The target was an RNA polymerase sigma-70 domain-containing protein from Gemmataceae: MSFLGADMSRMKLPSMGEIHRLGRLEPRQRAVLKLRTGCAPLNAEELAFVIPERREEAAVVRPRTLQEVGNLLGLTRERIRQIQDSALRTLEQEEEEAVVRRRGRRKVSR

The starting design was a 77-residue minibinder: SEEELEEEYYRALDALDQEMVRKLRAGRATVREFRAFSKALMEAREVIERMSPRERRRALREAIRILRRDLRELKAS

Predicted starting complex, target first:
């Protein structure tokens, strides 16, 4: 089994537009993605999902494993993975909609 | 033992997962690519979990080898 089957050495850089869409996610989804990636600190709404005694630890901005995020939120690794997948699906759908909107104009032969 | 093999498998998974997270954060992977990768890892885990104990041990050894190879290739990119 070859993971992905694609040439991983040529993965494209994500655009800043993809990152900006975190605001459309539910607060728990944003917390999970931020804790996973370390892309930005949690705001107060997001921090509320972290168990109280671990909030100082969660304030450190860094990438984390699914298990580490689960420890911070008091959820299992699998539950964190599910939340992450739902968040990523939302972001992927928004990107697909943006592409469709750009293509929505019927091409005139050029 | 099977427990030791499973721990080794989860460590290999976490290492590859962390490298993918690093790529996503650095802008070297798209959200679409990261999601597809995460789903492939989950699907492979589910297949292994449904195997008989004998088959599972063989599959875990092979999966560990593949994950380590993929990690090396991903780090080289």
């Amino acid at each position: 089994m070859s993971f992905l089957g694609a040439d991983m050495s040529r993965m494209k850089l994500p655009s800043m537009g993809e990152i900006h869409r975190l605001g459309r996610l539910e607060p728990r989804q944003r917390a999970v993605l931020k804790l996973r990636t370390g892309c930005a600190p949690l705001n107060a709404e997001e921090l509320a999902f972290v168990i109280p005694e671990r909030r100082e630890e969660a304030a450190v901005v860094r990438p984390r494993t699914l298990q580490e995020v689960g420890n911070l939120l008091g959820l299992t690794r699998e539950r964190i993975r599910q939340i992450q997948d739902s968040a990523l699906r939302t972001l992927e759908q928004e990107e697909e909609e943006a592409v469709v909107r750009r293509r929505g104009r019927r091409k005139v032969s050029r | 033992s099977e427990e030791e093999l499973e721990e080794e498998y989860y460590r290999a998974l976490d290492a590859l997962d962390q490298e993918m997270v690093r790529k996503l954060r650095a802008g070297r992977a798209t959200v679409r690519e990261f999601r597809a990768f995460s789903k492939a890892l989950m699907e492979a885990r589910e297949v292994i979990e449904r195997m008989s104990p004998r088959e599972r041990r063989r599959a875990l050894r092979e999966a560990i080898r593949i994950l380590r190879r993929d990690l090396r290739e991903l780090k080289a990119s």

The binder began with two of its three helices at the site. Helix 1 formed salt bridges with target Arg36 and Arg77, while helix 2 lay against target Leu88 and its charged neighbors Asp85, Arg89 and Glu92. All structures, gains, losses and neutral effects described here were estimated by computation, not measured. Each design was compared with the parent sequence, the best one up to that point.

## Design 1: position 42

Binder Met42, in helix 2, rested against target Arg81. Changing methionine 42 to glutamate was computed to be favorable and was kept. Glu42 held the same contact, and its charge may have suited the arginine enough to offset the nearby target Glu78.

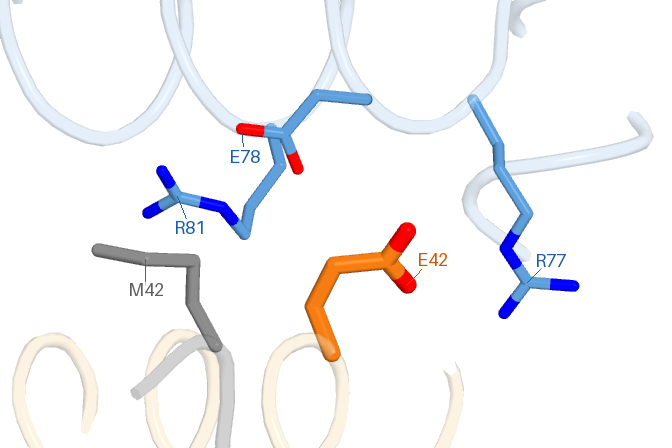
Methionine 42 to glutamate, with the old side chain gray, the new one orange, and target Arg77, Glu78 and Arg81 blue. Throughout, dashed lines are the polar contacts of just the one model drawn; the text goes by what most predictions agree on, which may be fewer bonds.

## Design 2: positions 37, 41 and 45

This design combined phenylalanine 37 to isoleucine, leucine 41 to phenylalanine and arginine 45 to lysine. Phe37 had grazed target Leu4, and the others had no consistent partner. It came out far behind in the prediction. The binder could not be placed reliably, leaving no contacts to explain why.

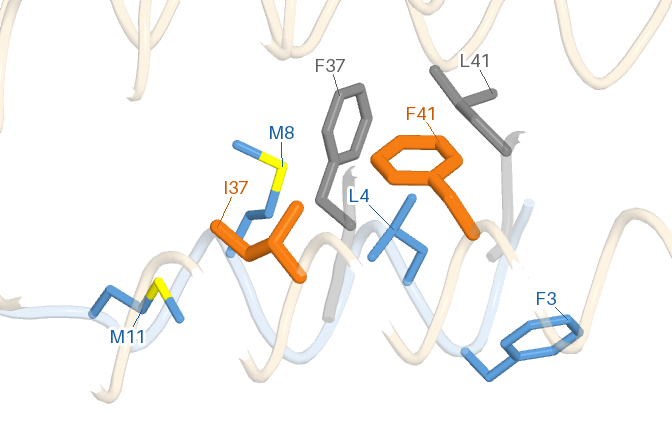
Phenylalanine 37 to isoleucine and leucine 41 to phenylalanine, with target Phe3, Leu4, Met8 and Met11.

## Design 3: position 46

Changing glutamate 46 to tyrosine removed a negative charge near target Glu78. The computed effect was neutral, and the parent sequence stayed. Tyr46 found no partner, and any repulsion it relieved was probably minor.

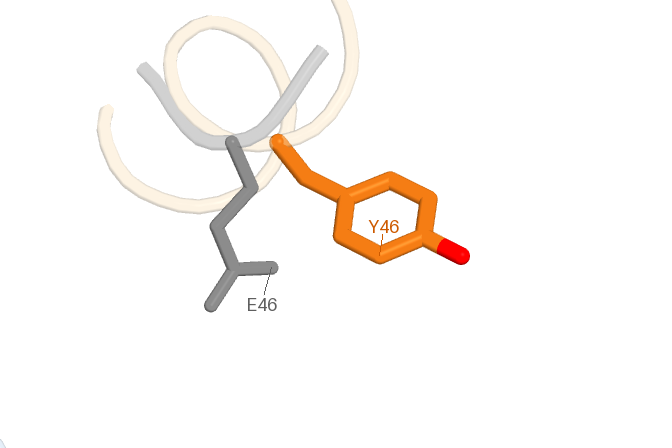
Glutamate 46 to tyrosine, with the old binder overlaid on the new pose and no target residue close enough to draw.

## Design 4: position 34

The substitution of phenylalanine 34 to tyrosine added a hydroxyl to a ring lying against target Leu88. It came out about level in the prediction and was not kept. In a shifted pose, Tyr34 retained that packing and hydrogen-bonded to target Arg36 and Gln84. Those bonds may only have repaid the cost of taking the hydroxyl out of water.

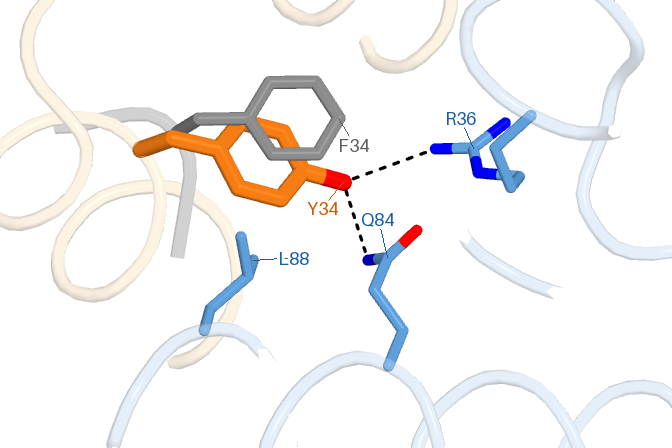
Phenylalanine 34 to tyrosine, with target Arg36, Gln84 and Leu88.

## Design 5: positions 18 and 62

Glutamine 18 to methionine was paired with glutamate 62 to arginine. Gln18, in helix 1, had hydrogen-bonded to the target's Arg64 backbone and touched Thr65, while Glu62, in helix 3, had no stable contact. The pair came out ahead in the prediction and was carried forward.

The binder shifted, and Met18 lay along target Pro63, Arg64 and Thr65, while Arg62 remained unengaged. A flexible nonpolar chain plausibly suited this loop, though neither substitution was tested alone.

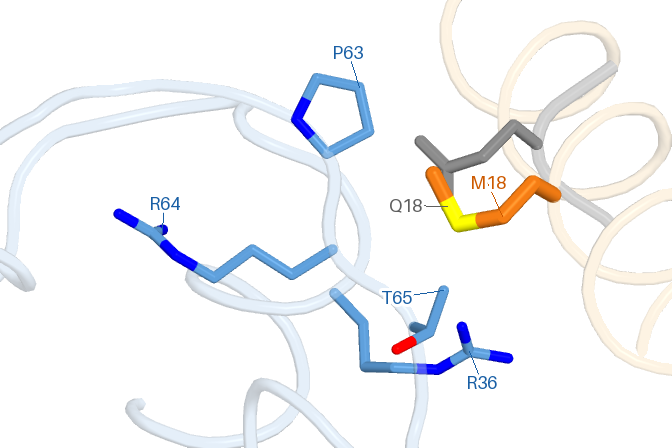
Glutamine 18 to methionine, with target Arg36, Pro63, Arg64 and Thr65.

## Design 6: position 35

Binder Arg35 formed salt bridges with target Asp85 and Glu92 and leaned on Leu88 and Arg89. Changing arginine 35 to valine was computed to be strongly unfavorable. Valine reached only Leu88, suggesting that the lost bridges and packing had outweighed any repulsion from Arg89.

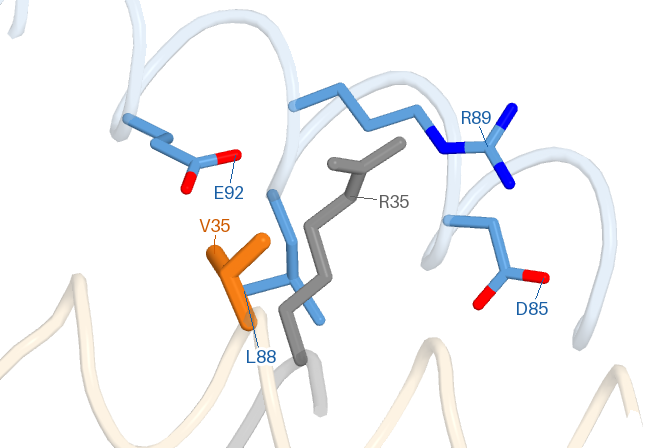
Arginine 35 to valine, with target Asp85, Leu88, Arg89 and Glu92.

## Design 7: position 43

Glutamate 43 to tyrosine altered a helix 2 residue with no lasting target contact. The prediction was essentially unchanged, and the parent sequence stood. Tyr43 was also unengaged, although a shifted pose paired binder Lys39 with target Asp85.

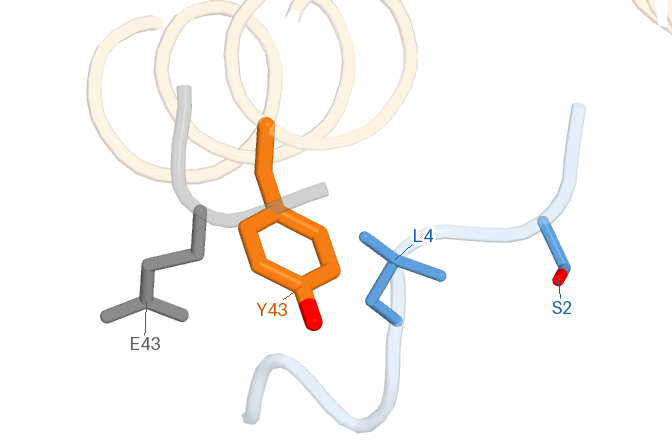
Glutamate 43 to tyrosine, with target Ser2 and Leu4.

## Design 8: positions 24 and 26

Leucine 24 to arginine and alanine 26 to tryptophan changed the end of helix 1. Leu24 had brushed target Pro14, Met16 and Thr37, and Ala26 had no regular partner. The design came out far behind in the prediction.

Arg24 met target Pro63, and Trp26 met Phe3, Arg36 and Thr37. The larger side chains may have forced the accompanying shift, which separated binder Tyr10 from target Arg77 and binder Met18 from target Pro63.

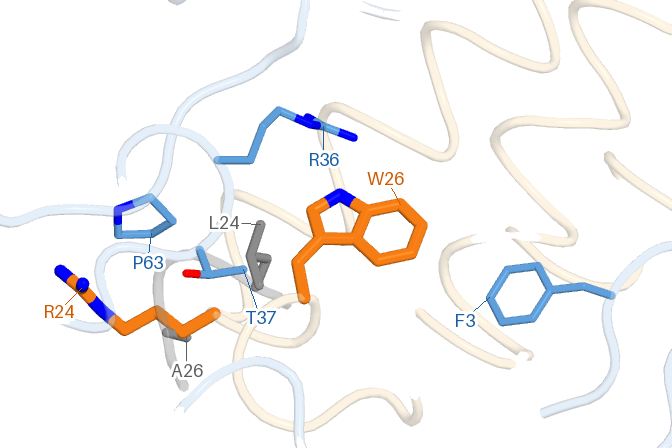
Leucine 24 to arginine and alanine 26 to tryptophan, with the old binder overlaid on the new pose beside target Phe3, Arg36, Thr37 and Pro63.

## Design 9: position 67

Leucine 67 to phenylalanine enlarged a helix 3 residue that lacked a stable target contact. It was computed to be favorable and entered the parent sequence. Phe67 had no such contact either, so the benefit was probably indirect. The repositioned binder gained salt bridges from Arg32 to target Glu96 and from Lys39 to target Asp85, and its Glu33 met target Met8.

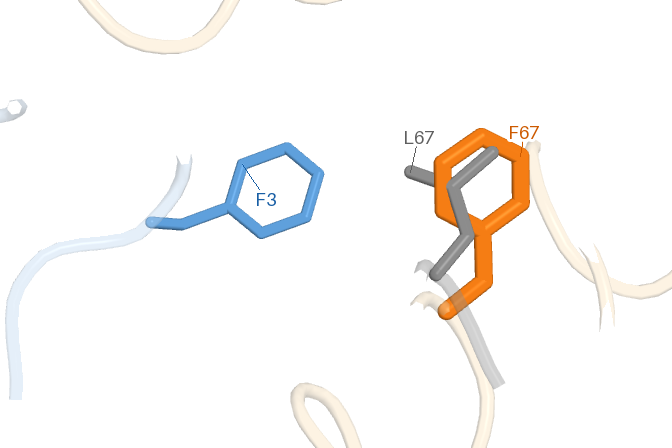
Leucine 67 to phenylalanine, with target Phe3.

## Design 10: positions 18 and 33

Methionine 18 to tyrosine came with glutamate 33 to asparagine. Met18 had covered target Pro63 through Thr65. Glu33 had touched target Asp7 and Met8 and hydrogen-bonded to the backbone of Met8 and Ser9. The pair was computed to be highly unfavorable.

Tyr18 kept the same partners in a shifted pose, while Asn33 only skimmed target Met11. The lost hydrogen bonds or the stiffer ring could have been responsible.

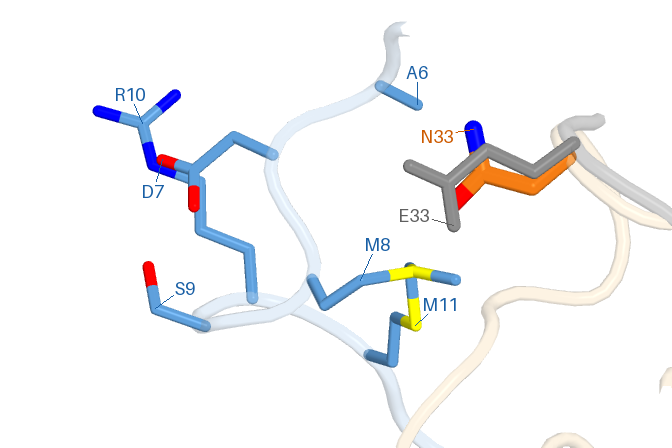
Glutamate 33 to asparagine, with target Ala6 through Met11.

## Design 11: positions 34 and 39

The substitutions were phenylalanine 34 to leucine and lysine 39 to histidine. Phe34 had rested on target Gln84 and Leu88, and Lys39 had formed a salt bridge with target Asp85. The design came out behind in the prediction. Leu34 touched only Leu88, and His39 hydrogen-bonded to Asp85, so reduced packing and weaker charge pairing may both have contributed.

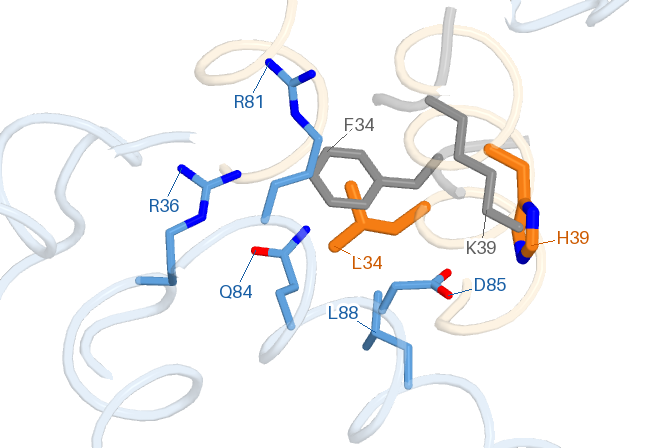
Phenylalanine 34 to leucine and lysine 39 to histidine, with target Gln84, Asp85 and Leu88.

## Design 12: positions 16 and 33

Leucine 16 to valine accompanied glutamate 33 to glutamine. Leu16 had no persistent contact, whereas Glu33 engaged target Asp7 through Ser9. The computed effect was neutral, and neither was kept.

Val16 stayed unengaged, and Gln33 lay against target Met11. The backbone hydrogen bonds thus seemed dispensable, perhaps offset by this packing and less repulsion from Asp7. Their loss alone probably did not explain design 10.

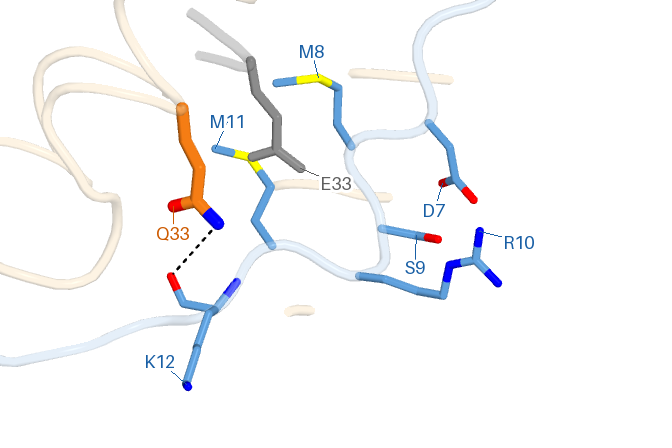
Glutamate 33 to glutamine, with target Asp7 through Lys12.

## Design 13: positions 26, 38 and 40

This design joined alanine 26 to serine, serine 38 to glutamine and alanine 40 to arginine. Ala26 had no regular partner, Ser38 grazed target Arg81 and Gln84, and Ala40 grazed target Leu4. It came out ahead in the prediction and became the parent sequence.

Ser26 brushed target Met16, Gln38 hydrogen-bonded to Gln84, and Arg40 lay on target Phe3. The pose also shifted, bringing binder Asp70 to the Phe3 backbone and binder Leu74 to target Met8. Longer side chains and closer involvement of helix 3 likely helped, but no single substitution could be credited.

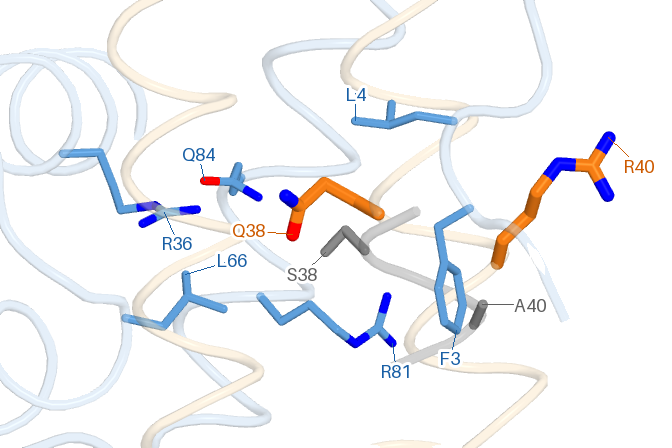
Serine 38 to glutamine and alanine 40 to arginine, with target Phe3, Leu4, Arg81 and Gln84.

## Design 14: positions 35 and 70

Arginine 35 to methionine was combined with aspartate 70 to asparagine. Arg35 had bridged target Asp85 and Glu92, while Asp70 had touched target Ser2 and hydrogen-bonded to the Phe3 backbone. The combination was computed to be strongly unfavorable.

Met35 settled against target Leu88, Leu91 and Glu92, and Asn70 scarcely reached Phe3. As with valine, packing apparently could not replace the charge at 35, although the loss at 70 may have added to the cost.

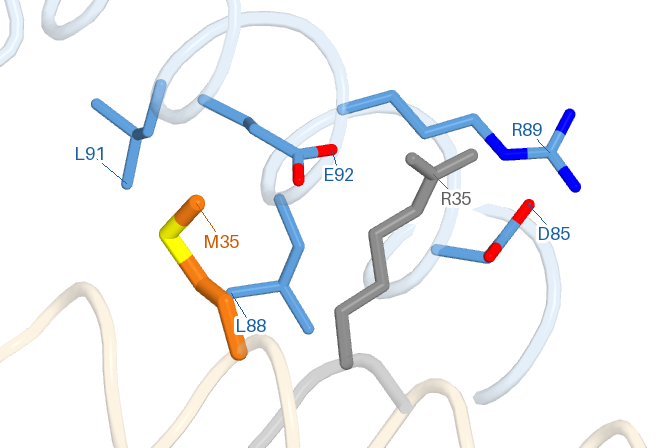
Arginine 35 to methionine, with target Asp85, Leu88, Leu91 and Glu92.

## Design 15: positions 34, 35 and 38

Helix 2 received phenylalanine 34 to leucine, arginine 35 to lysine and glutamine 38 to glutamate. On the target, Phe34 had touched Leu88, Arg35 had paired with Asp85 and Glu92, and Gln38 had hydrogen-bonded to Gln84. The design came out far behind in the prediction.

Leu34 and Glu38 kept those partners, and Glu38 added a salt bridge to target Arg36. Lys35, however, bridged only Glu92, and binder Lys39 also lost Asp85 as the pose shifted. Lysine's single amine may have been unable to span both acids as arginine's broad guanidinium had, though that substitution was not isolated.

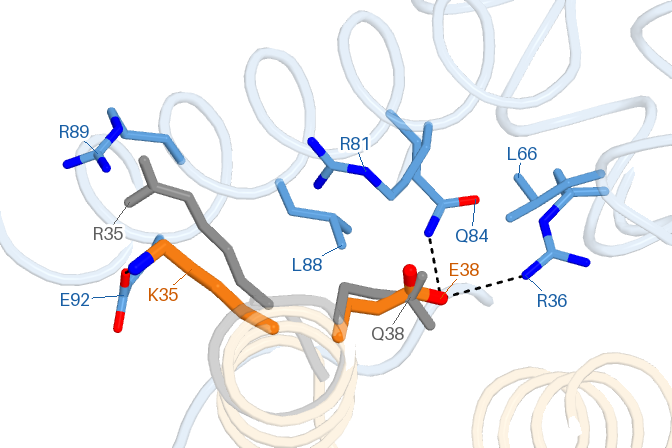
Arginine 35 to lysine and glutamine 38 to glutamate, with target Arg36, Gln84, Leu88 and Glu92.

## Design 16: positions 30 and 67

Threonine 30 to serine came with phenylalanine 67 to leucine. Thr30, in a binder loop, had lightly touched target Lys12 and Pro14, and Phe67 by now rested on target Phe3. The pair was computed to be favorable and was kept.

Ser30 had no stable contact, while Leu67 reached both Phe3 and Leu4 of the target. Binder Tyr9 gained target Phe3 and binder Leu24 gained target Ile19, although binder Asp14 lost its bridge to target Arg77. Given design 9, the preferred size at 67 may have depended on the pose.

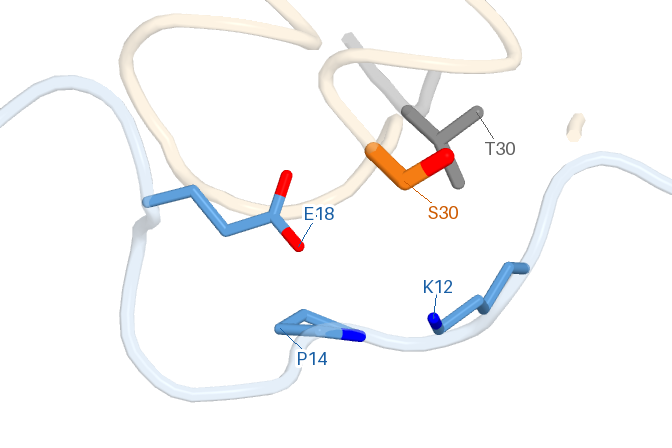
Threonine 30 to serine, with target Lys12, Pro14 and Glu18.

## Design 17: positions 31 and 70

The substitutions were valine 31 to histidine and aspartate 70 to valine. Val31 had sat against target Leu88 and Glu92, and Asp70 had hydrogen-bonded to target Ser2 and the Phe3 backbone. The design came out behind in the prediction. In the shifted pose, His31 touched target Leu88 and Leu91, and Val70 just grazed target Leu4. Valine's side chain cannot hydrogen-bond, a plausible cause, though histidine may also have contributed.

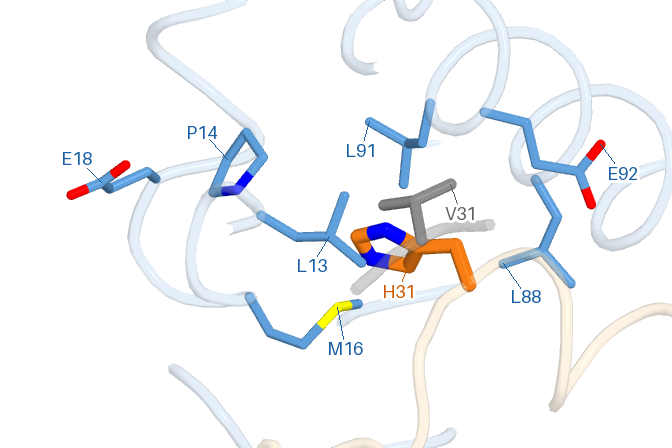
Valine 31 to histidine, with target Leu88, Leu91 and Glu92.

## Design 18: position 66

Isoleucine 66 to lysine placed a charge where helix 3 touched target Phe3. It came out roughly even in the prediction and was not adopted. Lys66 made no lasting contact, suggesting that this packing had been peripheral.

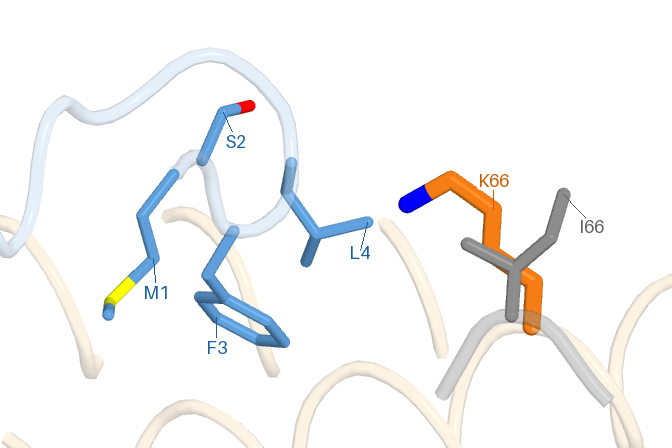
Isoleucine 66 to lysine, with target Met1 through Leu4.

## The final sequence and the target's preferences

Design 16 was the best overall and came out far ahead of the start, with a confidently predicted interface: SEEELEEEYYRALDALDMEMVRKLRSGRASVREFRAFQKRLEEAREVIERMSPRERRRALRRAIRILRRDLRELKAS

It carried Met18, Ser26, Ser30, Gln38, Arg40, Glu42 and Arg62, with position 67 back at leucine.

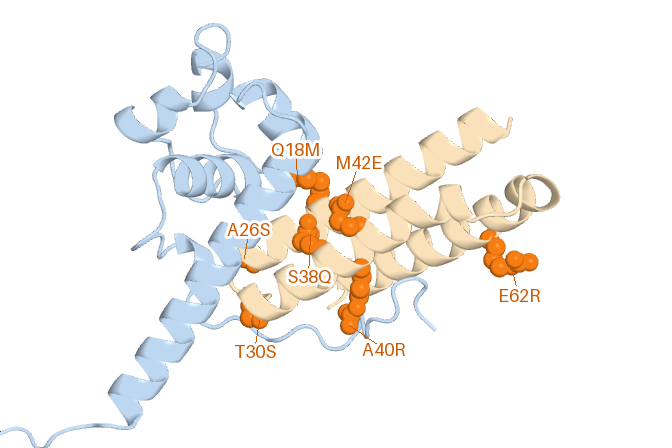
The final complex, with the target pale blue, the binder pale orange, and side chains that differ from the start as orange spheres.

The predictions most clearly favored arginine at binder position 35, spanning target Asp85 and Glu92. Along the same helix, they favored glutamate at 42 near target Arg77 and Arg81. Less certainly, because substitutions came in groups, they favored an aromatic ring at 34 against target Leu88, a hydrogen-bonding glutamine at 38, and flexible methionine at 18 along target Pro63 through Thr65. The same caution applied at the target's N-terminus, where the preferred design used aspartate at 70 for hydrogen bonds, with Arg40, Leu67 and Leu74 for packing.

The predictions argued against replacing Arg35, and against combinations that removed Asp70, put bulky residues at 24 and 26, or reshaped 37, 41 and 45 together. They tolerated the substitutions tried at 16, 43, 46 and 66.